The starting design is a 77-residue minibinder that lays its first helix across strands and loops of its target, a META domain-containing protein from Thiofilum. Its second helix adds a smaller contact. All structures and binding outcomes here are computed predictions, not measurements.

Target sequence: MNSPLTFSSLKYVGILNLAAFYLVACGSVSSTPTSTTLPSLAGETALLTLTKAPWKLVTIQEGSALPSARLKAGIPANHIRLMLGKNQLALTGGCNRLGGEVLLGTDGSFKVPDLSTSTEMACEAERMQADMEMSQYLTKMAFYEVTQKRLKLQGDNKTLSFVTASLSK

Starting binder: NDDEDDEAVIEYEIWKAFMEAKEKNVPVEVDLPKDKAKMAERIFKELAKEYGVTGIEVRPSPNDPNEIRITGKSASQ

Co-folded model of the target and the binder:
Amino acid sequence: MNSPLTFSSLKYVGILNLAAFYLVACGSVSSTPTSTTLPSLAGETALLTLTKAPWKLVTIQEGSALPSARLKAGIPANHIRLMLGKNQLALTGGCNRLGGEVLLGTDGSFKVPDLSTSTEMACEAERMQADMEMSQYLTKMAFYEVTQKRLKLQGDNKTLSFVTASLSK
Amino acid sequence: NDDEDDEAVIEYEIWKAFMEAKEKNVPVEVDLPKDKAKMAERIFKELAKEYGVTGIEVRPSPNDPNEIRITGKSASQ
Repeated sequence: MNSPLTFSSLKYVGILNLAAFYLVACGSVSSTPTSTTLPSLAGETALLTLTKAPWKLVTIQEGSALPSARLKAGIPANHIRLMLGKNQLALTGGCNRLGGEVLLGTDGSFKVPDLSTSTEMACEAERMQADMEMSQYLTKMAFYEVTQKRLKLQGDNKTLSFVTASLSK
Repeated sequence: NDDEDDEAVIEYEIWKAFMEAKEKNVPVEVDLPKDKAKMAERIFKELAKEYGVTGIEVRPSPNDPNEIRITGKSASQ
């Protein structure tokens, strides 16, 4: 039974009692967190979070440059939405829907081998250019980092940052 | 802005239902909030045209009185 998770059905059937972790390498393994960033989700929890809700693009960052809230094509980043499924991806907000296979690893690996359009509308040049720009970004991403509300895709010396979208009222 | 987020979530749920139906080679079926019914029907019809889904029906969800159920069939399956 893997299909009944709707908006209103958030049931957790198992109580995880494997909270006991092994500190196997006593004295040589540091467990002291020194990071000032929020911890990323890992494993199966990360995969569930990636495929639970759509993602709205916020910024694109190339190398050490300042993050941009606009595509090079000129449209605002927050018009772009990413949808992740079990093994499929869709992206909207430019001209057409881009779609293709996605490979998501529990280790944070991210791979989109190929993208194509599933619609064939003609739009203003900047909207069609946005589709091309996003396809070039997505097919070169290699890693994800995800929290309950934020997603980063990293690859090709670029970072795409997203926030989750949710229903109002 | 809230309407844009609602549209994105509704579109995502419908898209996911289409992808699942394609993978399993079964009719598309999705339950969506009744108070978003107009938006949901519009988006479902748009994706149905895109993915070749016909025979669209809308009815109350048997599982939740606050939801509608939208269904459709693939022409090739």

Each mutant is made from the reference, the best design so far, and compared with it. Changes are always in the binder.

## Mutant 1

Q: The changes are E to D at position 4 and Y to H at position 12. E4 grazes target R81, while Y12 rests against target K52, A53, P54 and M83 and hydrogen-bonds to the T51 and L84 backbones. Do they strengthen the binder's hold?

A: No, predicted binding stays roughly where it was. H12 loses the hydrogen bonds but keeps the packing, suggesting that those bonds are dispensable.

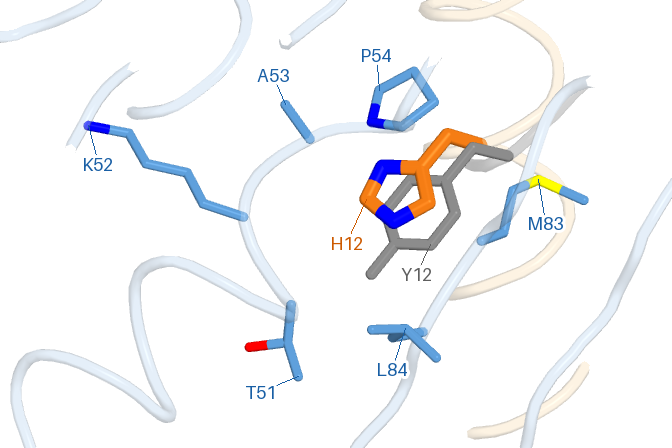
Y to H at position 12, with the old side chain gray, the new one orange, and target residues including P54 and M83 blue. These views use one predicted model apiece and draw its polar contacts as dashes; the text counts only contacts that most of the models share.

## Mutant 2

Q: D6 lies against target L167 and hydrogen-bonds to S168, and E23 forms a salt bridge with target K86. With D to T at position 6 and E to D at position 23, is binding increased, decreased or unchanged?

A: About unchanged in the prediction. T6 keeps only target L167, and D23 loses the bridge, so neither polar link seems essential.

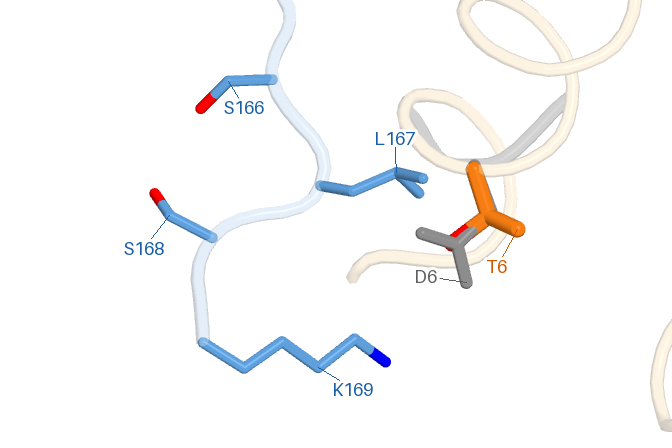
D to T at position 6, beside target L167 and S168.

## Mutant 3

Q: This mutant has D to E at position 2, E to F at position 11 and L to I at position 47. D2 has no lasting partner, E11 touches target M83 and pairs with R97, and L47 leans on that same arginine. Does it bind more tightly than the reference?

A: No, it is predicted to bind less tightly. E2 reaches target S168, F11 meets target M83, T92 and R97, and I47 loses contact. Leaving the arginine without one of its acidic partners may be the cost.

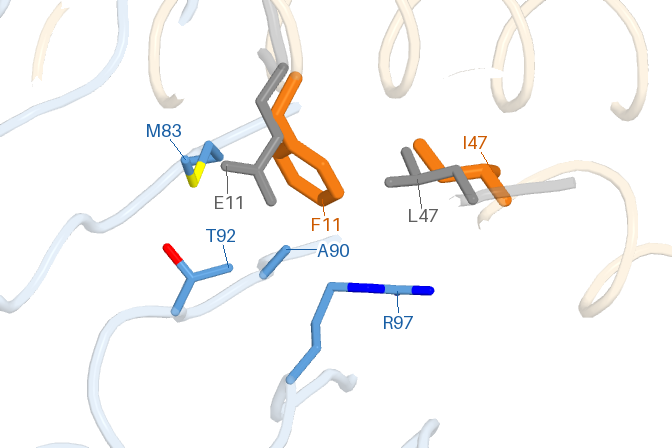
E to F at position 11 and L to I at position 47, with target M83, T92 and R97.

## Mutant 4

Q: E20 makes no stable target contact, and P33 brushes target L167. Do E to M at position 20 and P to D at position 33 strengthen binding?

A: No, predicted binding gets weaker. Neither new residue engages the target, and the contacts offer no clear explanation.

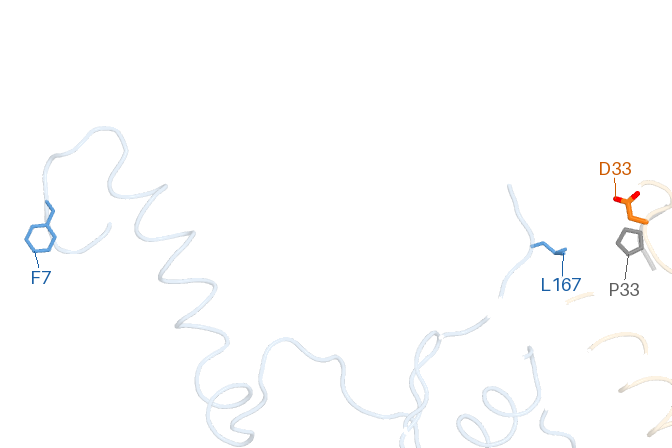
P to D at position 33, with target F7 and L167.

## Mutant 5

Q: D5 forms a salt bridge with target K56 and touches A165, while binder K24 has no regular partner. How would you classify the effect of D to W at position 5 and K to Y at position 24?

A: Predicted binding is greatly decreased. W5 lies against target K56, T164 and A165, and Y24 skims target K86. Tryptophan cannot balance the lysine's charge as aspartate does, which plausibly contributes.

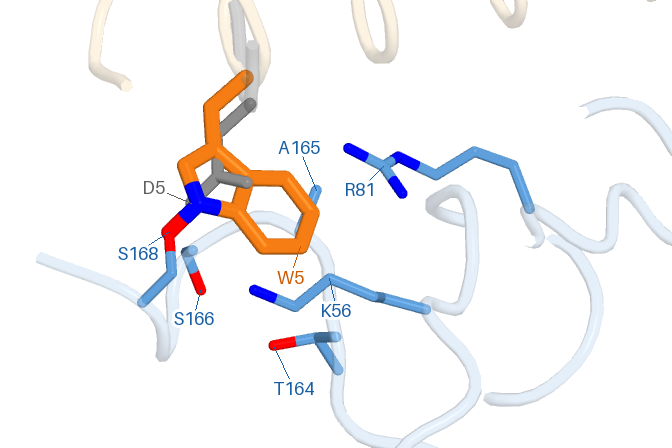
D to W at position 5, near target K56, T164 and A165.

## Mutant 6

Q: E13 grazes target K52, and W15 covers target M83 to G85 and Q88 to A90. Does the mutant with E to M at position 13 and W to Y at position 15 bind more tightly than the reference?

A: No, far less tightly by prediction. The binder cannot be placed reliably, so its new contacts are unknown. Tyrosine may be unable to replace tryptophan's broad double ring.

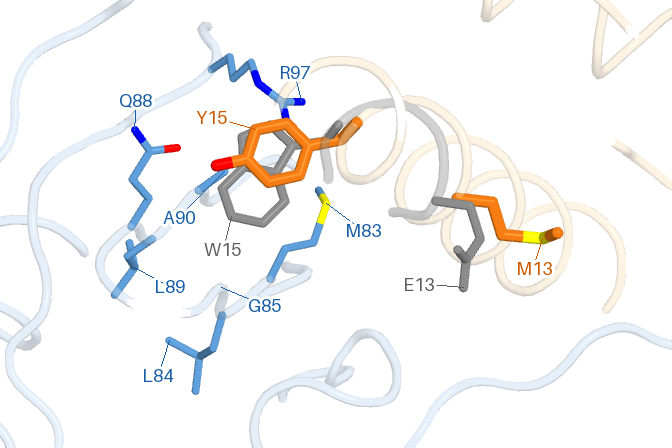
W to Y at position 15 and E to M at position 13, with target M83, Q88 and A90.

## Mutant 7

Q: D3 has no lasting target contact, and K36, in a loop, just reaches target S168. Do D to E at position 3 and K to F at position 36 strengthen the hold?

A: Yes, predicted binding strengthens, and both changes enter the reference. E3 stays uninvolved, while F36 settles against target L167. An aromatic ring covering that nonpolar side chain is a plausible reason, though neither change is tested alone.

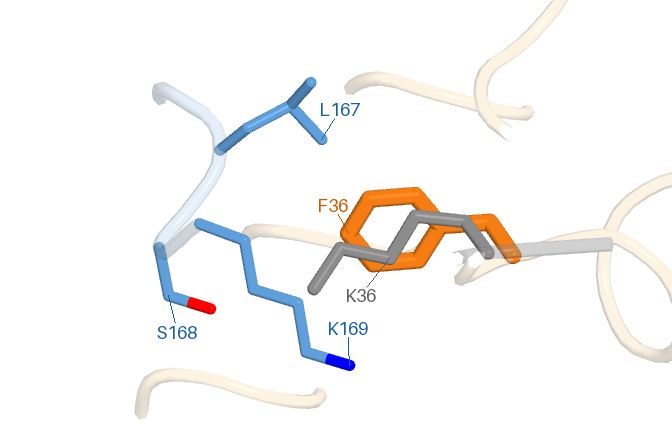
K to F at position 36, beside target L167, S168 and K169.

## Mutant 8

Q: Y12 occupies the patch around target P54 and M83, and binder E67 has no steady partner. With Y to M at position 12 and E to K at position 67, is binding increased, decreased or unchanged?

A: Computed binding is essentially unchanged, so the reference stays. M12 spans target T51 to P54 and M83, while K67 remains unengaged. A long, flexible nonpolar side chain can apparently stand in for the ring.

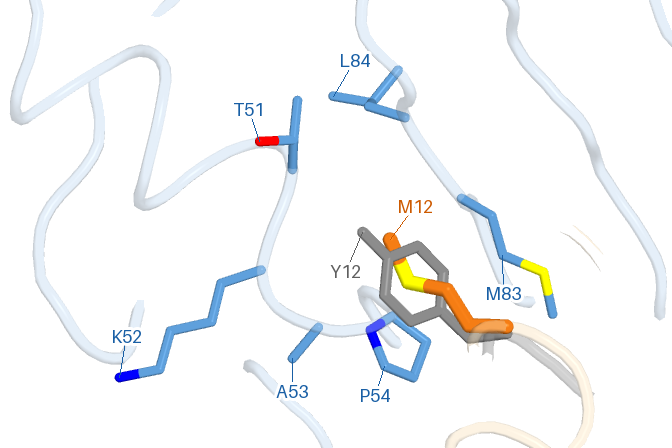
Y to M at position 12, with target T51 to P54 and M83.

## Mutant 9

Q: The changes are D to E at position 2, E to F at position 11 and E to D at position 50. In the reference, D2 touches target S168, E11 and E50 pair with target R97, and E50 also meets target S118 and T119. Does this mutant bind more tightly?

A: No, less tightly, as modelled. E2 keeps its contact, F11 again trades a salt bridge for packing, and D50 retains only its bridge. Suspicion falls on F11, although E2 accompanies it both times.

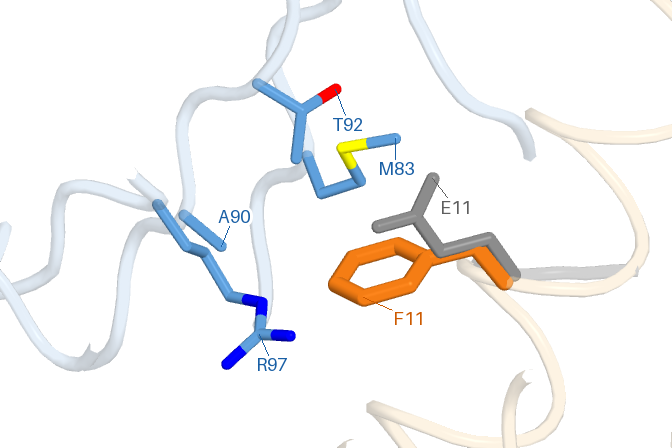
E to F at position 11, near target M83, T92 and R97.

## Mutant 10

Q: Binder Y12 and W15 cover neighboring patches that share target M83. Do Y to I at position 12 and W to H at position 15 strengthen binding?

A: No, predicted binding gets much weaker, and no trustworthy arrangement emerges. Shrinking both aromatic residues probably removes too much nonpolar surface.

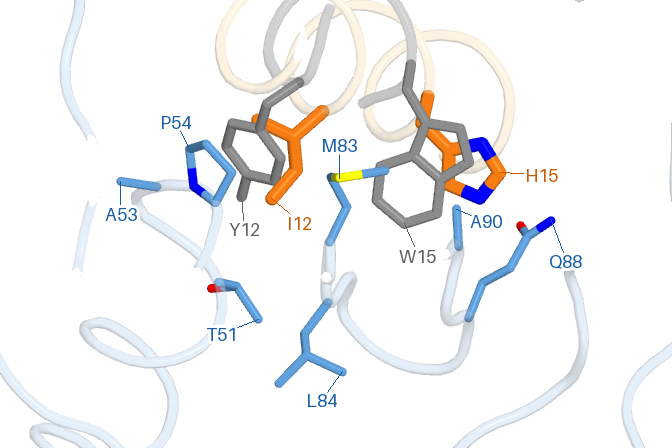
Y to I at position 12 and W to H at position 15, with target P54, M83 and A90.

## Mutant 11

Q: Binder D5, I10 and L47 contact target K56, L167 and R97, respectively. How would you classify the effect of D to Q at position 5, I to V at position 10 and L to T at position 47?

A: Computed binding is decreased. Q5 touches target A165 but lacks the salt bridge, V10 loses contact, and T47 scarcely reaches the arginine. Binder E11 also switches from target R97 to R81. Any of these could contribute.

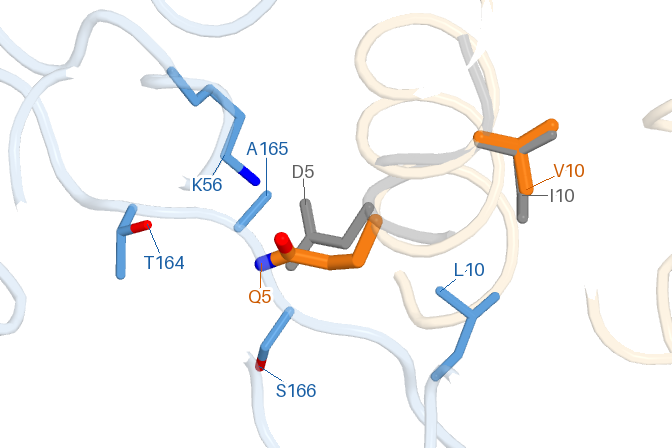
D to Q at position 5 and I to V at position 10, with target K56 and A165 and the old binder overlaid on the new pose.

## Mutant 12

Q: D2 touches target S168, E13 brushes target K52, and W15 sits over target M83 and A90. Does the mutant with D to Y at position 2, E to W at position 13 and W to M at position 15 bind more tightly than the reference?

A: No, it is expected to bind far less tightly, and its placement is uncertain. Losing W15 is the common thread with mutants 6 and 10, which suggests an anchoring role.

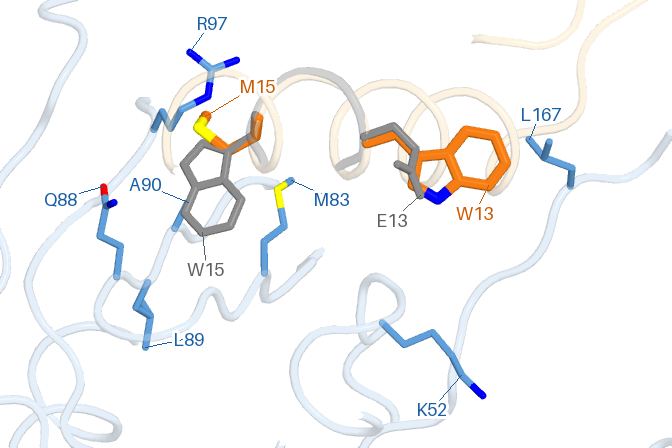
W to M at position 15 and E to W at position 13, with target K52, M83 and A90.

## Mutant 13

Q: A8 sits against target R81, while E11 and E23 pair with target R97 and K86. Do A to R at position 8, E to A at position 11 and E to L at position 23 strengthen the hold?

A: No, modelled binding gets far weaker, with no dependable structure to inspect. Adding a bulky positive residue while removing two acids probably suits this basic surface poorly.

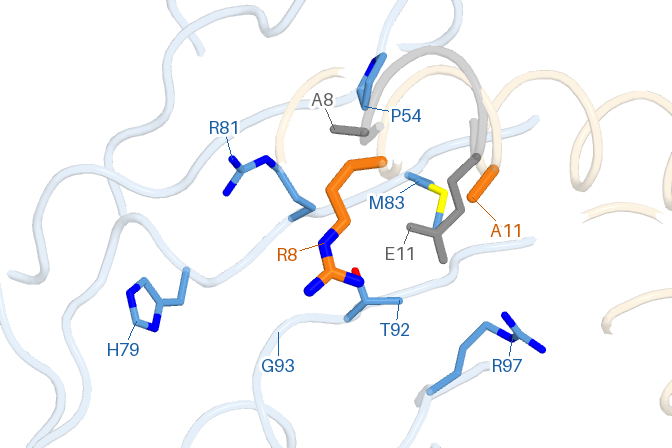
A to R at position 8 and E to A at position 11, with target R81, M83 and R97.

## Mutant 14

Q: Y12 contacts target T51 to P54, M83 and L84, while binder D35 has no stable partner. With Y to V at position 12 and D to N at position 35, is binding increased, decreased or unchanged?

A: Sharply decreased, in the prediction. V12 keeps only target A53, P54 and M83, and N35 grazes target K169. Short, branched valine may lack the reach of tyrosine, histidine and methionine, though N35 could also matter.

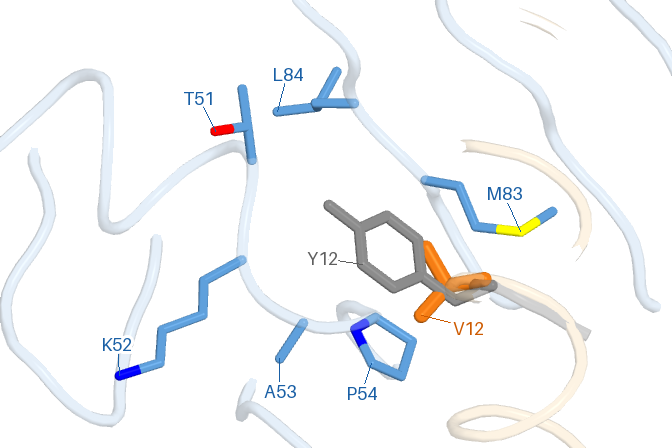
Y to V at position 12, near target A53, P54 and M83.

## Mutant 15

Q: The changes are Y to M at position 12, E to L at position 13 and Y to Q at position 51. Y12 covers the patch around target P54, E13 skims target K52, and Y51 brushes target R97 and S118. Does this mutant bind more tightly than the reference?

A: Yes, it is predicted to bind more tightly and becomes the reference. The binder shifts, setting M12 against target P54, R81 to M83 and A90 to T92. L13 covers target P54 and M83, W15 gains target T92, and Q51 grazes target T119. Since M12 brings no gain in mutant 8, the benefit probably depends on its companions, perhaps with leucine filling space that tyrosine vacates.

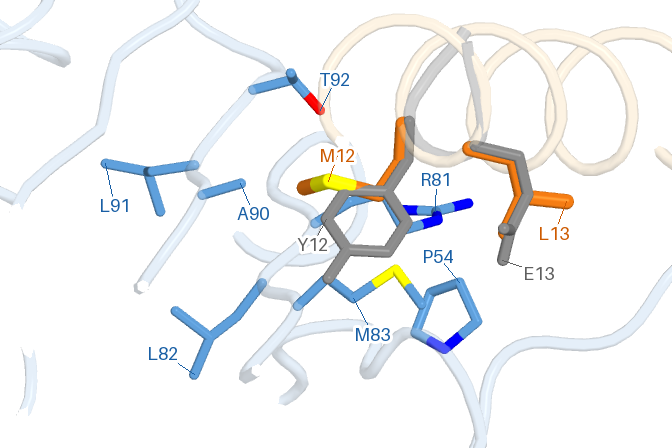
Y to M at position 12 and E to L at position 13, with target P54, M83 and T92 and the old binder overlaid on the new pose.

## What the predictions favor

The best design carries the changes of mutants 7 and 15. It is predicted to bind far better than the start, with a confidently modelled interface.

Its sequence: NDEEDDEAVIEMLIWKAFMEAKEKNVPVEVDLPKDFAKMAERIFKELAKEQGVTGIEVRPSPNDPNEIRITGKSASQ

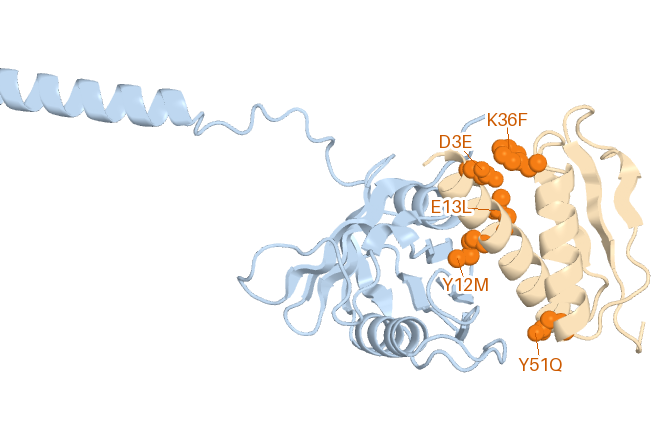
The whole final complex, with the target pale blue, the binder pale orange and side chains that differ from the start as orange spheres.

The predictions favor a nonpolar center on the binder's first helix. M12 and L13 cover target P54 and M83, while W15, after the shift, lies against target T92, R97, L98, T117 and T119. A second nonpolar cluster of binder V9, I10, P33 and F36 gathers around target L167.

Around these, the predictions favor acids facing basic residues: binder D5 for target K56 and R81, and binder E11 and E50 for target R97. The polar contacts at binder positions 6 and 23 appear more forgiving.

Because the changes come in groups, rules for single positions remain inferences. The predictions argue against replacing the binder's W15, putting a short branched residue at position 12, or removing the negative charge at position 5 or 11.